# Shaping a minibinder for a Wzt C-terminal domain

The target is a Wzt C-terminal domain-containing protein from Verrucomicrobiota.

Target sequence: MIVEILSICDAATDYSGRLNLLGAFEGIASASAPITRESCSIAIRMRFGVLEEGKHLVAVKFVDKDDNTIGPVMNAGISVKMQKGRESGAHNLVVNLNRISFPRFGTYRIQLLVDGEWKSEIPLLVAQARARSRITGAMEN

Starting minibinder, 64 residues: MFRATDPETGLEVTLPLSSTFDDDDDDDEYWFWVEFPSDDGDVLVEFAVVNRRGRRREYLRRRR

A model of the two together, with the target as the first chain:
């Protein structure tokens, strides 16, 4: 299997297999830590091959720079069935988070595991906002 | 919709059911769980086993 999409965004939906992402972002800025983000979503699209039919365990977690897990570990069982004549199929997963907190500024990683194995990750920069917020302020969420 | 809440922090994790179920099989059971670690070594687990028509919630507190 491969990960086609792994994104943190302001909001996401899965509309009949069509994944909608609103406001994908790479960082959060705040004047102080710990930082609480009131709302965001993780949008995921995974592609499975024909030999990978059956049940799969998907896990999503946040880690800090030292590989310590922070916040929730989110787990889901999915069932993969191939449509007739297809060599692969996609599965979407949307996880909504309200009041996710980050204890310190720094670079975090959002990791996706399938069947206990790391498959992909994206960085998330949690940075201290400064008085100069023009470019950084446009990236504040 | 699966919803898990950490009562210590107010963190809420939500999974829309449509993003996690096979549309062709109403009898399949699916499971979801969210682990909320705490500083005192406890892990709060919220767990559900559901099908397309409903969900069953089961709550388990686990220590490290």
């Amino acid at each position: 299997m491969i990960v086609e999409i792994l994104s943190i965004c302001d909001a996401a939906t899965d509309y009949s297999g069509r994944l909608n992402l609103l406001g994908a972002f790479e960082g959060i800025a705040s004047a102080s830590a710990p930082i609480t983000r009131e709302s965001c979503s993780i949008a995921i699209r995974m592609r499975f091959g024909v030999l990978e039919e059956g049940k799969h365990l998907v896990a999503v977690k946040f880690v800090d720079k030292d590989d310590n897990t922070i916040g929730p570990v989110m787990n889901a069982g999915i069932s993969v069935k191939m449509q007739k004549g297809r060599e692969s199929g996609a599965h979407n997963l949307v996880v909504n988070l309200n009041r996710i907190s980050f204890p310190r500024f720094g670079t975090y990683r959002i990791q996706l595991l399938v069947d206990g194995e790391w498959k992909s990750e994206i960085p998330l920069l949690v940075a201290q906002a400064r008085a100069r917020s023009r470019i950084t302020g446009a990236m504040e969420n | 919709m699966f919803r898990a809440t950490d009562p210590e922090t107010g963190l809420e994790v939500t999974l829309p059911l449509s993003s996690t179920f096979d549309d062709d099989d109403d009898d399949d059971e699916y499971w979801f769980w969210v682990e909320f670690p705490s500083d005192d070594g406890d892990v709060l687990v919220e767990f559900a086993v559901v099908n397309r028509r409903g969900r069953r919630r089961e709550y388990l507190r686990r220590r490290r």

The site offers two exposed strand edges. Binder strand 2 pairs with the target strand carrying Asn96 and Asn98, while binder strand 3 pairs with target Val73 to Gly77. Alongside these backbone hydrogen bonds, binder side chains meet a nonpolar patch that includes target Pro72, Met74, Val95 and Leu97.

All structures and outcomes here are computed predictions, untested by experiment. Every change is in the binder, and each mutant is built on and compared with the current lead, initially the starting design.

## 1. Val13Pro/Tyr30Phe/Pro37Arg

Val13Pro/Tyr30Phe/Pro37Arg is predicted to diminish binding sharply, leaving no reliable pose. In the lead, Val13 rests against target Pro72, Met74 and Leu97, Pro37 meets target Gly71, and Tyr30 makes only glancing contact. Proline lacks a backbone NH and fits poorly within strands, so Val13Pro is a plausible cause, though it is not tested alone.

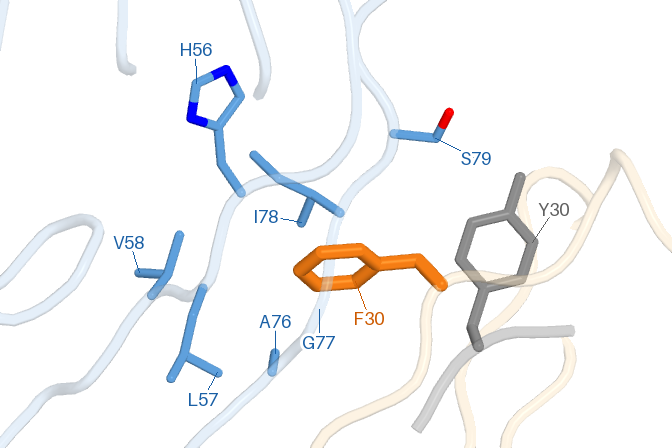
Tyr30Phe, overlaid on the lead's pose, with the old side chain gray, the new one orange and target residues, including Gly77 and Ser79, blue. The close-ups each come from a single predicted structure, whose polar contacts are dashed; the text follows the consensus of the predictions, so the two can differ.

## 2. Gly10Glu/Pro16Arg/Trp33Lys

With Gly10Glu/Pro16Arg/Trp33Lys, the modelled interface improves greatly. Glu10 forms a salt bridge with target Arg99. Arg16 makes a backbone hydrogen bond with target Val94, where proline only packed, suggesting more complete strand pairing. Lys33 gives up tryptophan's contact with target Leu57 but keeps the bonds to target Asn75. Elsewhere, Leu15 gains contact with target Met74, and Leu17 with target Ile78 and Leu93. This mutant becomes the current lead.

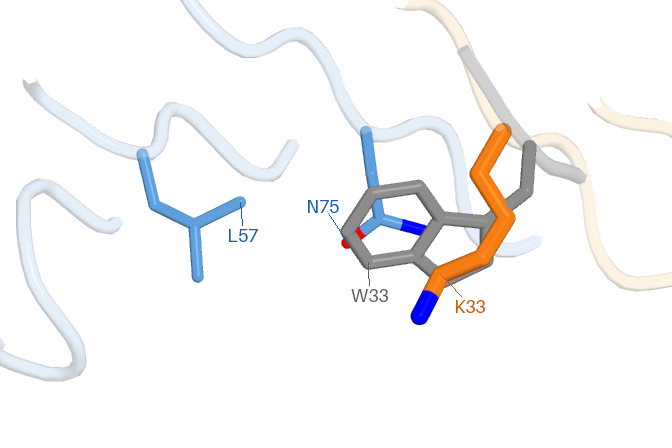
Trp33Lys beside target Leu57 and Asn75.

## 3. Ser19Pro/Asp22Pro/Glu29Val

Ser19Pro/Asp22Pro/Glu29Val is predicted to be neutral and is not kept. Pro19 lies against target His91 as serine did, while positions 22 and 29 have little contact before or after. Thr20 picks up target His91, and Phe21 trades packing against target Gly89 for a backbone bond to target Gln83, without evident net benefit.

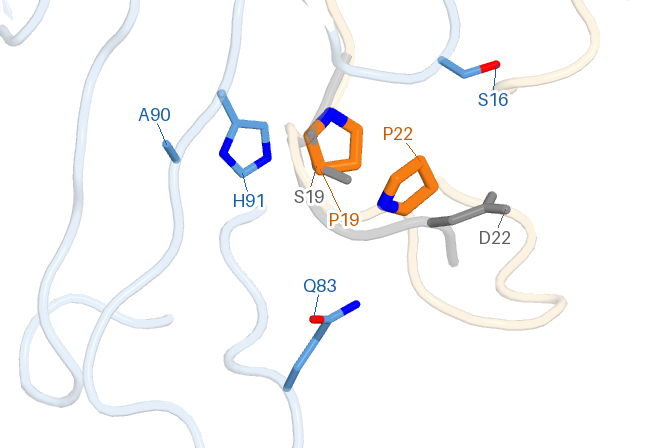
Ser19Pro and Asp22Pro with target Gln83, Ala90 and His91.

## 4. Val13Phe/Arg16Leu/Glu29Thr/Lys33Leu

The Val13Phe/Arg16Leu/Glu29Thr/Lys33Leu mutant is a far poorer predicted binder and cannot be placed with confidence. Arg16 and Lys33 bond to the target through their backbones, which leucine could also do. Suspicion therefore falls on Phe13, whose ring may not fit valine's place beside target Met74 and Leu97.

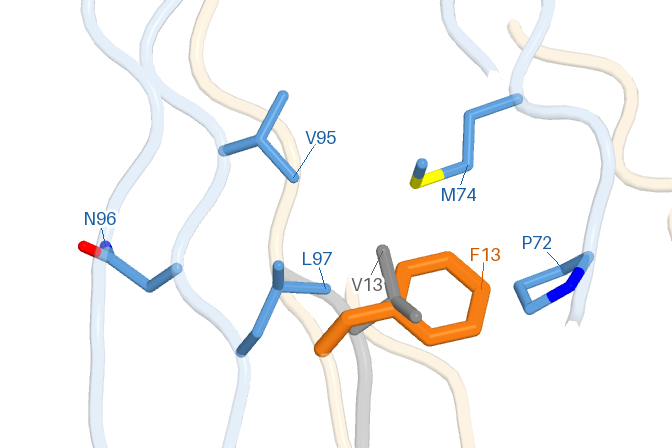
Val13Phe with target Pro72, Met74 and Leu97.

## 5. Glu10Trp/Val13Tyr/Trp31Gln

Glu10Trp/Val13Tyr/Trp31Gln underperforms severely in silico, with no dependable pose. It removes the charge that pairs with target Arg99 and the ring that covers target Leu57, while again enlarging position 13. Any of these could contribute. Mutant 2 remains the current lead.

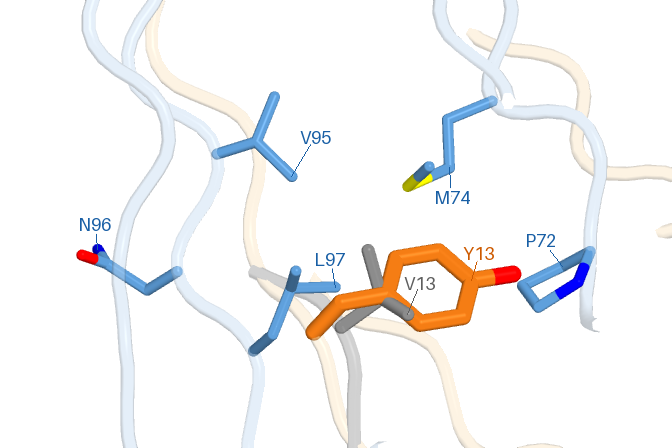
Val13Tyr with target Pro72, Met74 and Leu97.

## 6. Ser18Ala/Asp28Ile/Trp31Glu

Ser18Ala/Asp28Ile/Trp31Glu is predicted to boost binding and becomes the current lead. Glu31 exchanges tryptophan's broad packing for a salt bridge with target Lys55, keeping its backbone bond with target Gly77. Ala18 stays paired with target Asn92 but loses serine's bond to target Asp14. Also gone are Asp28's salt bridge to target Lys81 and Glu35's hydrogen bond to target Asn75. The new charge pair may outweigh these losses.

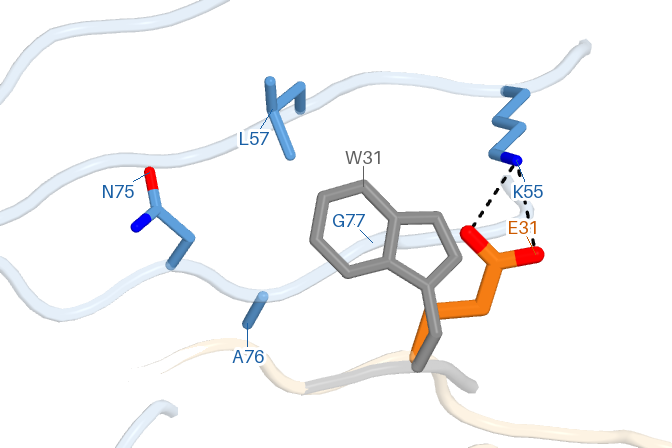
Trp31Glu with target Lys55, Leu57 and Gly77.

## 7. Leu17Phe/Glu31Pro/Val34Phe

The modelled interface deteriorates drastically with Leu17Phe/Glu31Pro/Val34Phe, and no convincing pose remains. Pro31 can neither form the salt bridge to target Lys55 nor donate a backbone hydrogen bond. The rings may add crowding where Leu17 meets target Ile78 and Leu93, and where Val34 grazes target Met74.

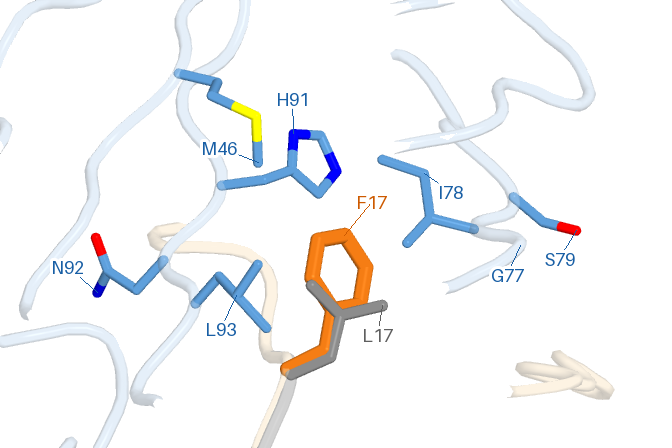
Leu17Phe with target Ile78, His91 and Leu93.

## 8. Leu15Phe/Leu17Val/Thr20Val

Leu15Phe/Leu17Val/Thr20Val is predicted to be deleterious. Phe15 adds contact with target Asn75, but the shorter Val17 no longer reaches target Leu93. Val20 gains packing against target Arg45, yet lacks the hydroxyl that bonded to the backbone of target Ala90. The added contacts apparently do not make up for those lost.

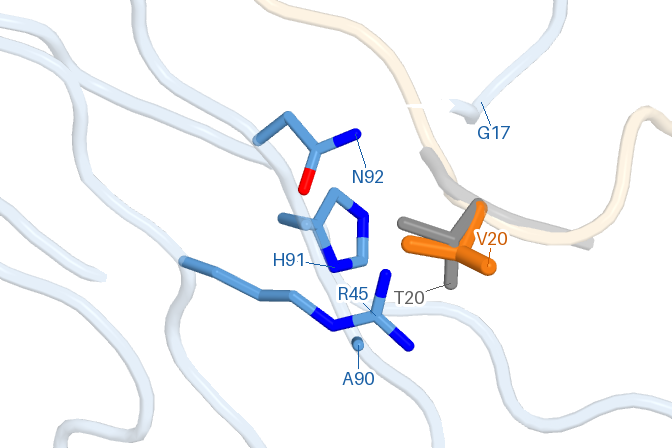
Thr20Val beside target Arg45 and Ala90.

## 9. Glu12Ala/Leu17Gln/Val34Phe/Glu35Lys

Glu12Ala/Leu17Gln/Val34Phe/Glu35Lys gives a much poorer predicted binder whose placement is uncertain. Ala12 cannot make glutamate's side-chain bond to target Asn98, and Gln17 puts a polar amide where leucine met target Ile78 and Leu93. Burying an amide without partners is generally costly, although the bulk at 34 and charge reversal at 35 may also matter.

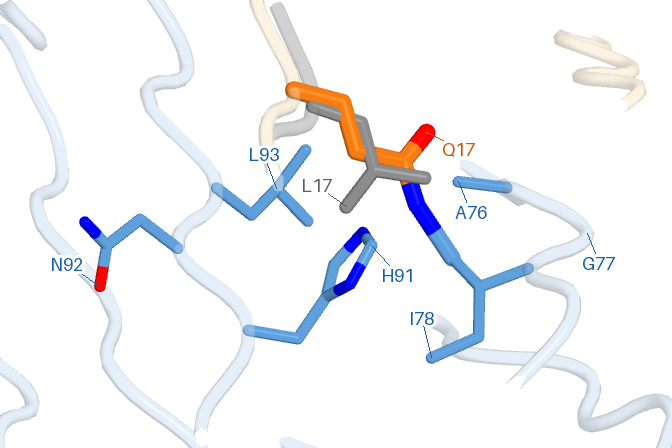
Leu17Gln with target Ile78 and Leu93.

## 10. Thr20Phe/Tyr30Leu/Glu31Asn

In silico, Thr20Phe/Tyr30Leu/Glu31Asn underperforms the current lead. Phe20 touches target Gly17 but abandons threonine's hydrogen bonds with target Ala90. Asn31 preserves backbone pairing without the salt bridge to target Lys55. Since Tyr30 was only marginally involved, these polar losses seem the likelier explanation.

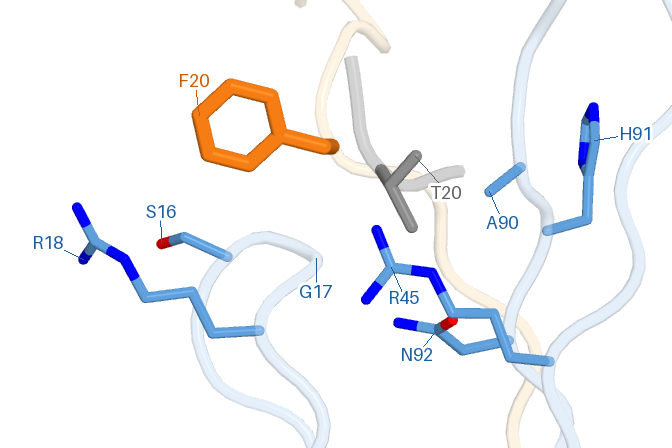
Thr20Phe with target Gly17, Arg45 and Ala90.

## 11. Glu12Asp/Val13Lys/Ala18Glu/Asp22Ala

Glu12Asp/Val13Lys/Ala18Glu/Asp22Ala is predicted to be strongly deleterious, and no trustworthy pose emerges. In the lead's arrangement, Lys13 would bring a charge into the nonpolar patch around target Met74, and Glu18 could be repelled by target Asp14. The shorter Asp12 might also miss target Asn98. Mutant 6 stays the current lead.

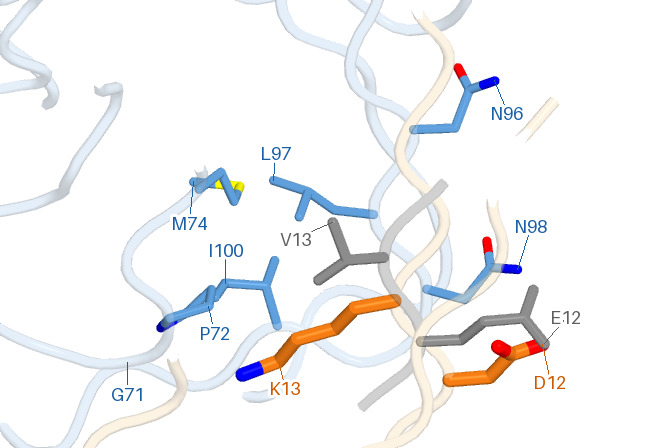
Val13Lys and Glu12Asp, overlaid on the lead's pose, with target Met74, Leu97 and Asn98.

## 12. Ser19Pro/Asp22Pro/Asp27Ser/Val50Tyr

Ser19Pro/Asp22Pro/Asp27Ser/Val50Tyr outperforms the current lead in silico and replaces it. Pro19 settles against target His91, Pro22's backbone bonds to target Gln83, and Asp25 gains a salt bridge with target Lys81. Neither Ser27 nor Tyr50 holds a lasting contact. The prolines may help organize the strand end and loop, but both also appear in neutral mutant 3, so any benefit seems to depend on context.

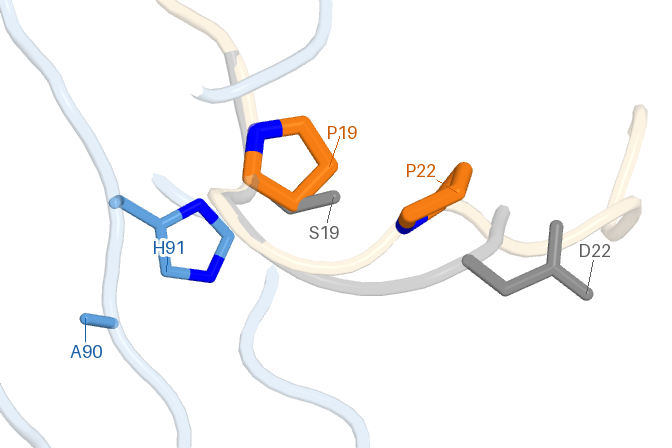
Ser19Pro and Asp22Pro with target Ala90 and His91.

## 13. Leu15Phe/Pro22Gly/Glu31Leu

Leu15Phe/Pro22Gly/Glu31Leu is predicted to diminish binding. Flexible Gly22 loses the bond to target Gln83, and uncharged Leu31 loses the salt bridge to target Lys55. Phe15 spreads onto target Asn75 and Ala76 while Val34 loses its packing against target Met74, so the ring may be displacing a neighbour.

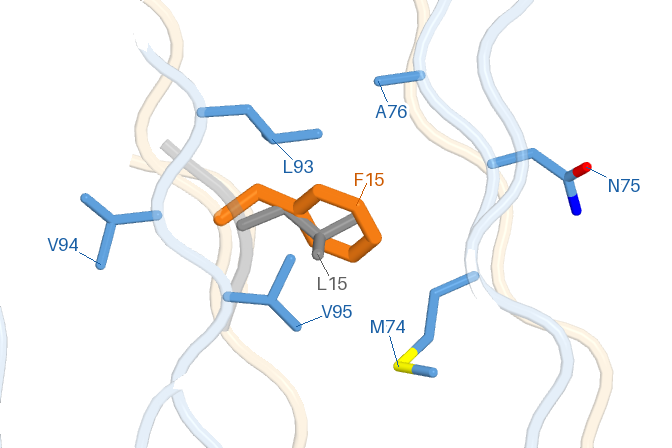
Leu15Phe with target Met74, Asn75, Ala76 and Val95.

## 14. Glu12Leu/Pro19Ser/Pro22Ile/Ile28Gln

With Glu12Leu/Pro19Ser/Pro22Ile/Ile28Gln, the modelled interface deteriorates. Leu12 keeps backbone pairing with target Asn98 but replaces the side-chain hydrogen bond with packing. Ser19 only brushes target His91, Ile22 loses target Gln83, and Phe21 leaves target Arg86, suggesting a less settled loop. Position 28 stays peripheral.

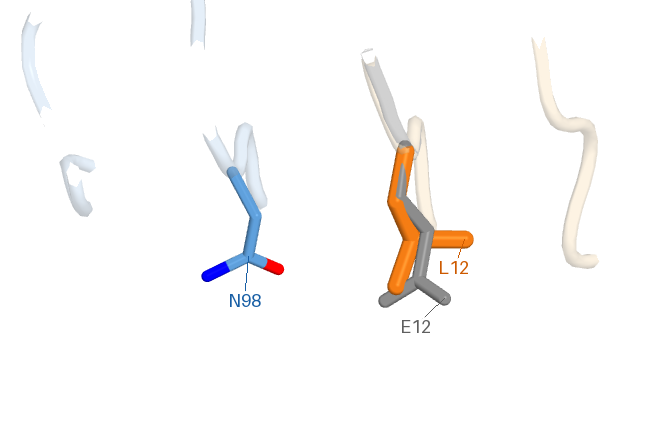
Glu12Leu beside target Asn98.

## 15. Leu15Met/Phe21Leu/Glu29Val

Leu15Met/Phe21Leu/Glu29Val leaves predicted binding essentially unchanged. Met15 retains target Met74 and Val95 and adds target Leu93, Leu21 retains target Arg86 and adds target Gln83, and Val29 hardly engages. Flexible methionine seems an acceptable substitute for leucine here, but mutant 12 remains the current lead.

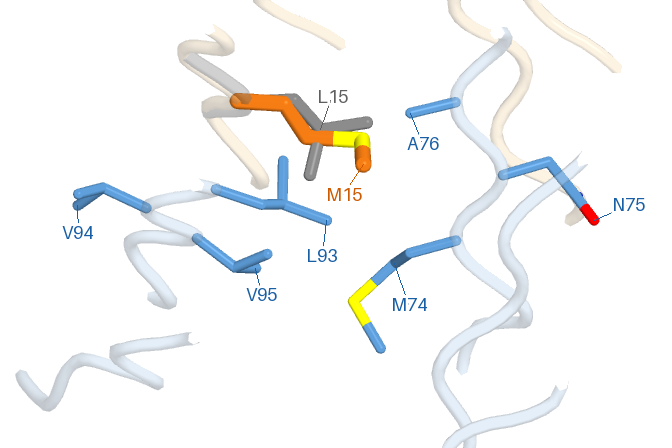
Leu15Met with target Met74, Leu93 and Val95.

## 16. Thr9Tyr/Pro22His/Glu31Lys/Glu35Trp

The Thr9Tyr/Pro22His/Glu31Lys/Glu35Trp mutant is a far poorer predicted binder, without a well-defined pose. Lys31 would face target Lys55, plausibly turning attraction into repulsion, and His22 may loosen the loop. Thr9 has little contact and Glu35 pairs through its backbone, so the old contacts say little about the new rings.

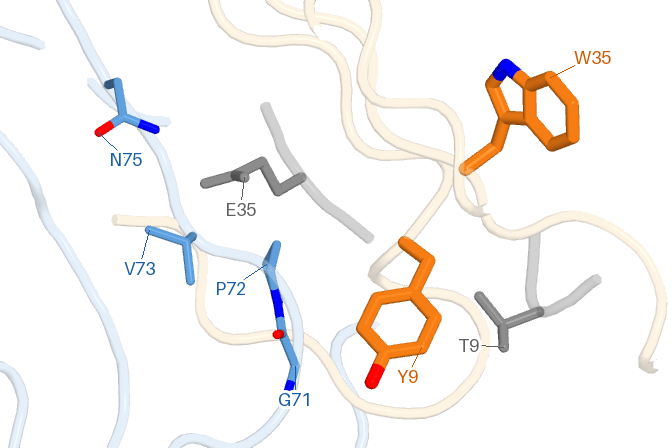
Glu35Trp and Thr9Tyr, overlaid on the lead's pose, with target Pro72, Val73 and Asn75.

## 17. Glu10Met/Ala18Lys/Phe21Tyr/Phe32Thr

Glu10Met/Ala18Lys/Phe21Tyr/Phe32Thr underperforms by a wide margin in silico. Met10 loses the salt bridge with target Arg99, and Thr32 still meets target Ala76 but offers less nonpolar surface. Lys18 reaches target Asp14, while Tyr21 shifts from target Arg86 to target Lys81, Gln83 and Gly89. The lost charge pair and smaller side chain at 32 are reasonable suspects.

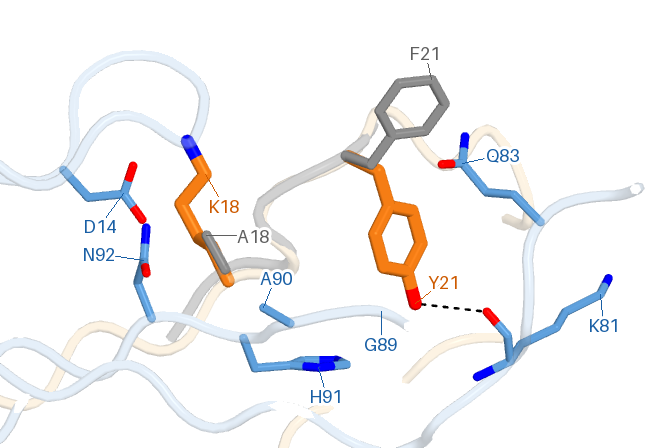
Phe21Tyr and Ala18Lys with target Asp14, Lys81, Gln83 and Gly89.

## 18. Leu11Glu/Asp25Leu/Lys33His

Leu11Glu/Asp25Leu/Lys33His is predicted to diminish binding greatly. Charged Glu11 only skims target Pro72 and Ile100, where leucine packed. Leu25 loses the salt bridge with target Lys81, and Pro22's bond to target Gln83 disappears. His33 adds a hydrogen bond to target Asn75, apparently too little to compensate.

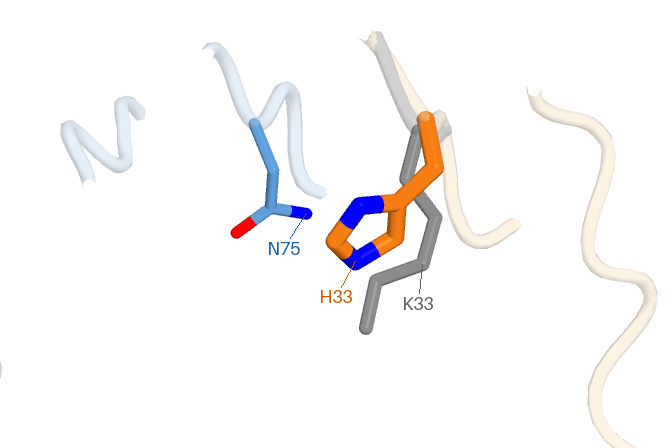
Lys33His beside target Asn75.

## What this target wants from a binder

Mutant 12 is the best design overall and a far better predicted binder than the start. It carries Gly10Glu/Pro16Arg/Trp33Lys, Ser18Ala/Asp28Ile/Trp31Glu and Ser19Pro/Asp22Pro/Asp27Ser/Val50Tyr.

Final sequence: MFRATDPETELEVTLRLAPTFPDDDDSIEYEFKVEFPSDDGDVLVEFAVYNRRGRRREYLRRRR

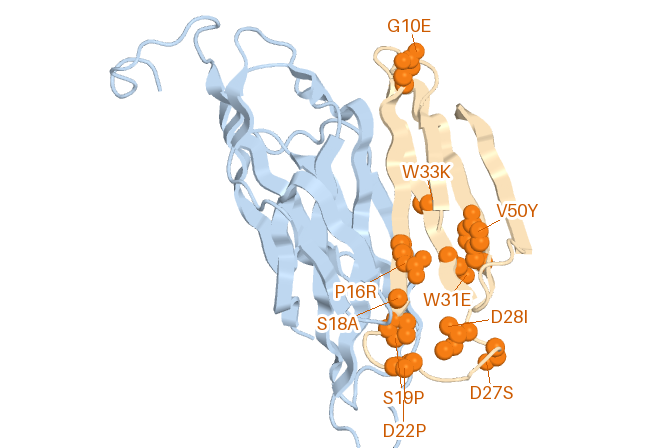
The final complex, with the target pale blue, the binder pale orange and side chains that differ from the start as orange spheres.

The predictions favor two well-paired strands. Binder positions 12, 14, 16, 18 and 20 make backbone bonds along target Asn98 to Ala90, and positions 31, 33 and 35 do so along target Gly77 to Val73. Because changes always come in groups, individual side-chain preferences are inferences.

The favored core is nonpolar: Leu11 against target Pro72 and Ile100, compact Val13 against target Met74 and Leu97, leucine or methionine at 15, and Leu17 spanning target Ile78 and Leu93. Binder Phe32, Val34 and Phe36 add packing from the other strand.

Around this core, the predictions favor acidic side chains at binder positions 10, 25 and 31, facing target Arg99, Lys81 and Lys55 respectively. They also favor side-chain hydrogen bonds from Glu12 to target Asn98 and Thr20 to target Ala90. Prolines at 19 and 22 suit the final context.

The predictions argue against proline at binder positions 13, 16 or 31, aromatic rings at 13, 15, 17 or 34, polar or charged side chains at 11, 13 or 17, and giving up a salt bridge for extra nonpolar surface.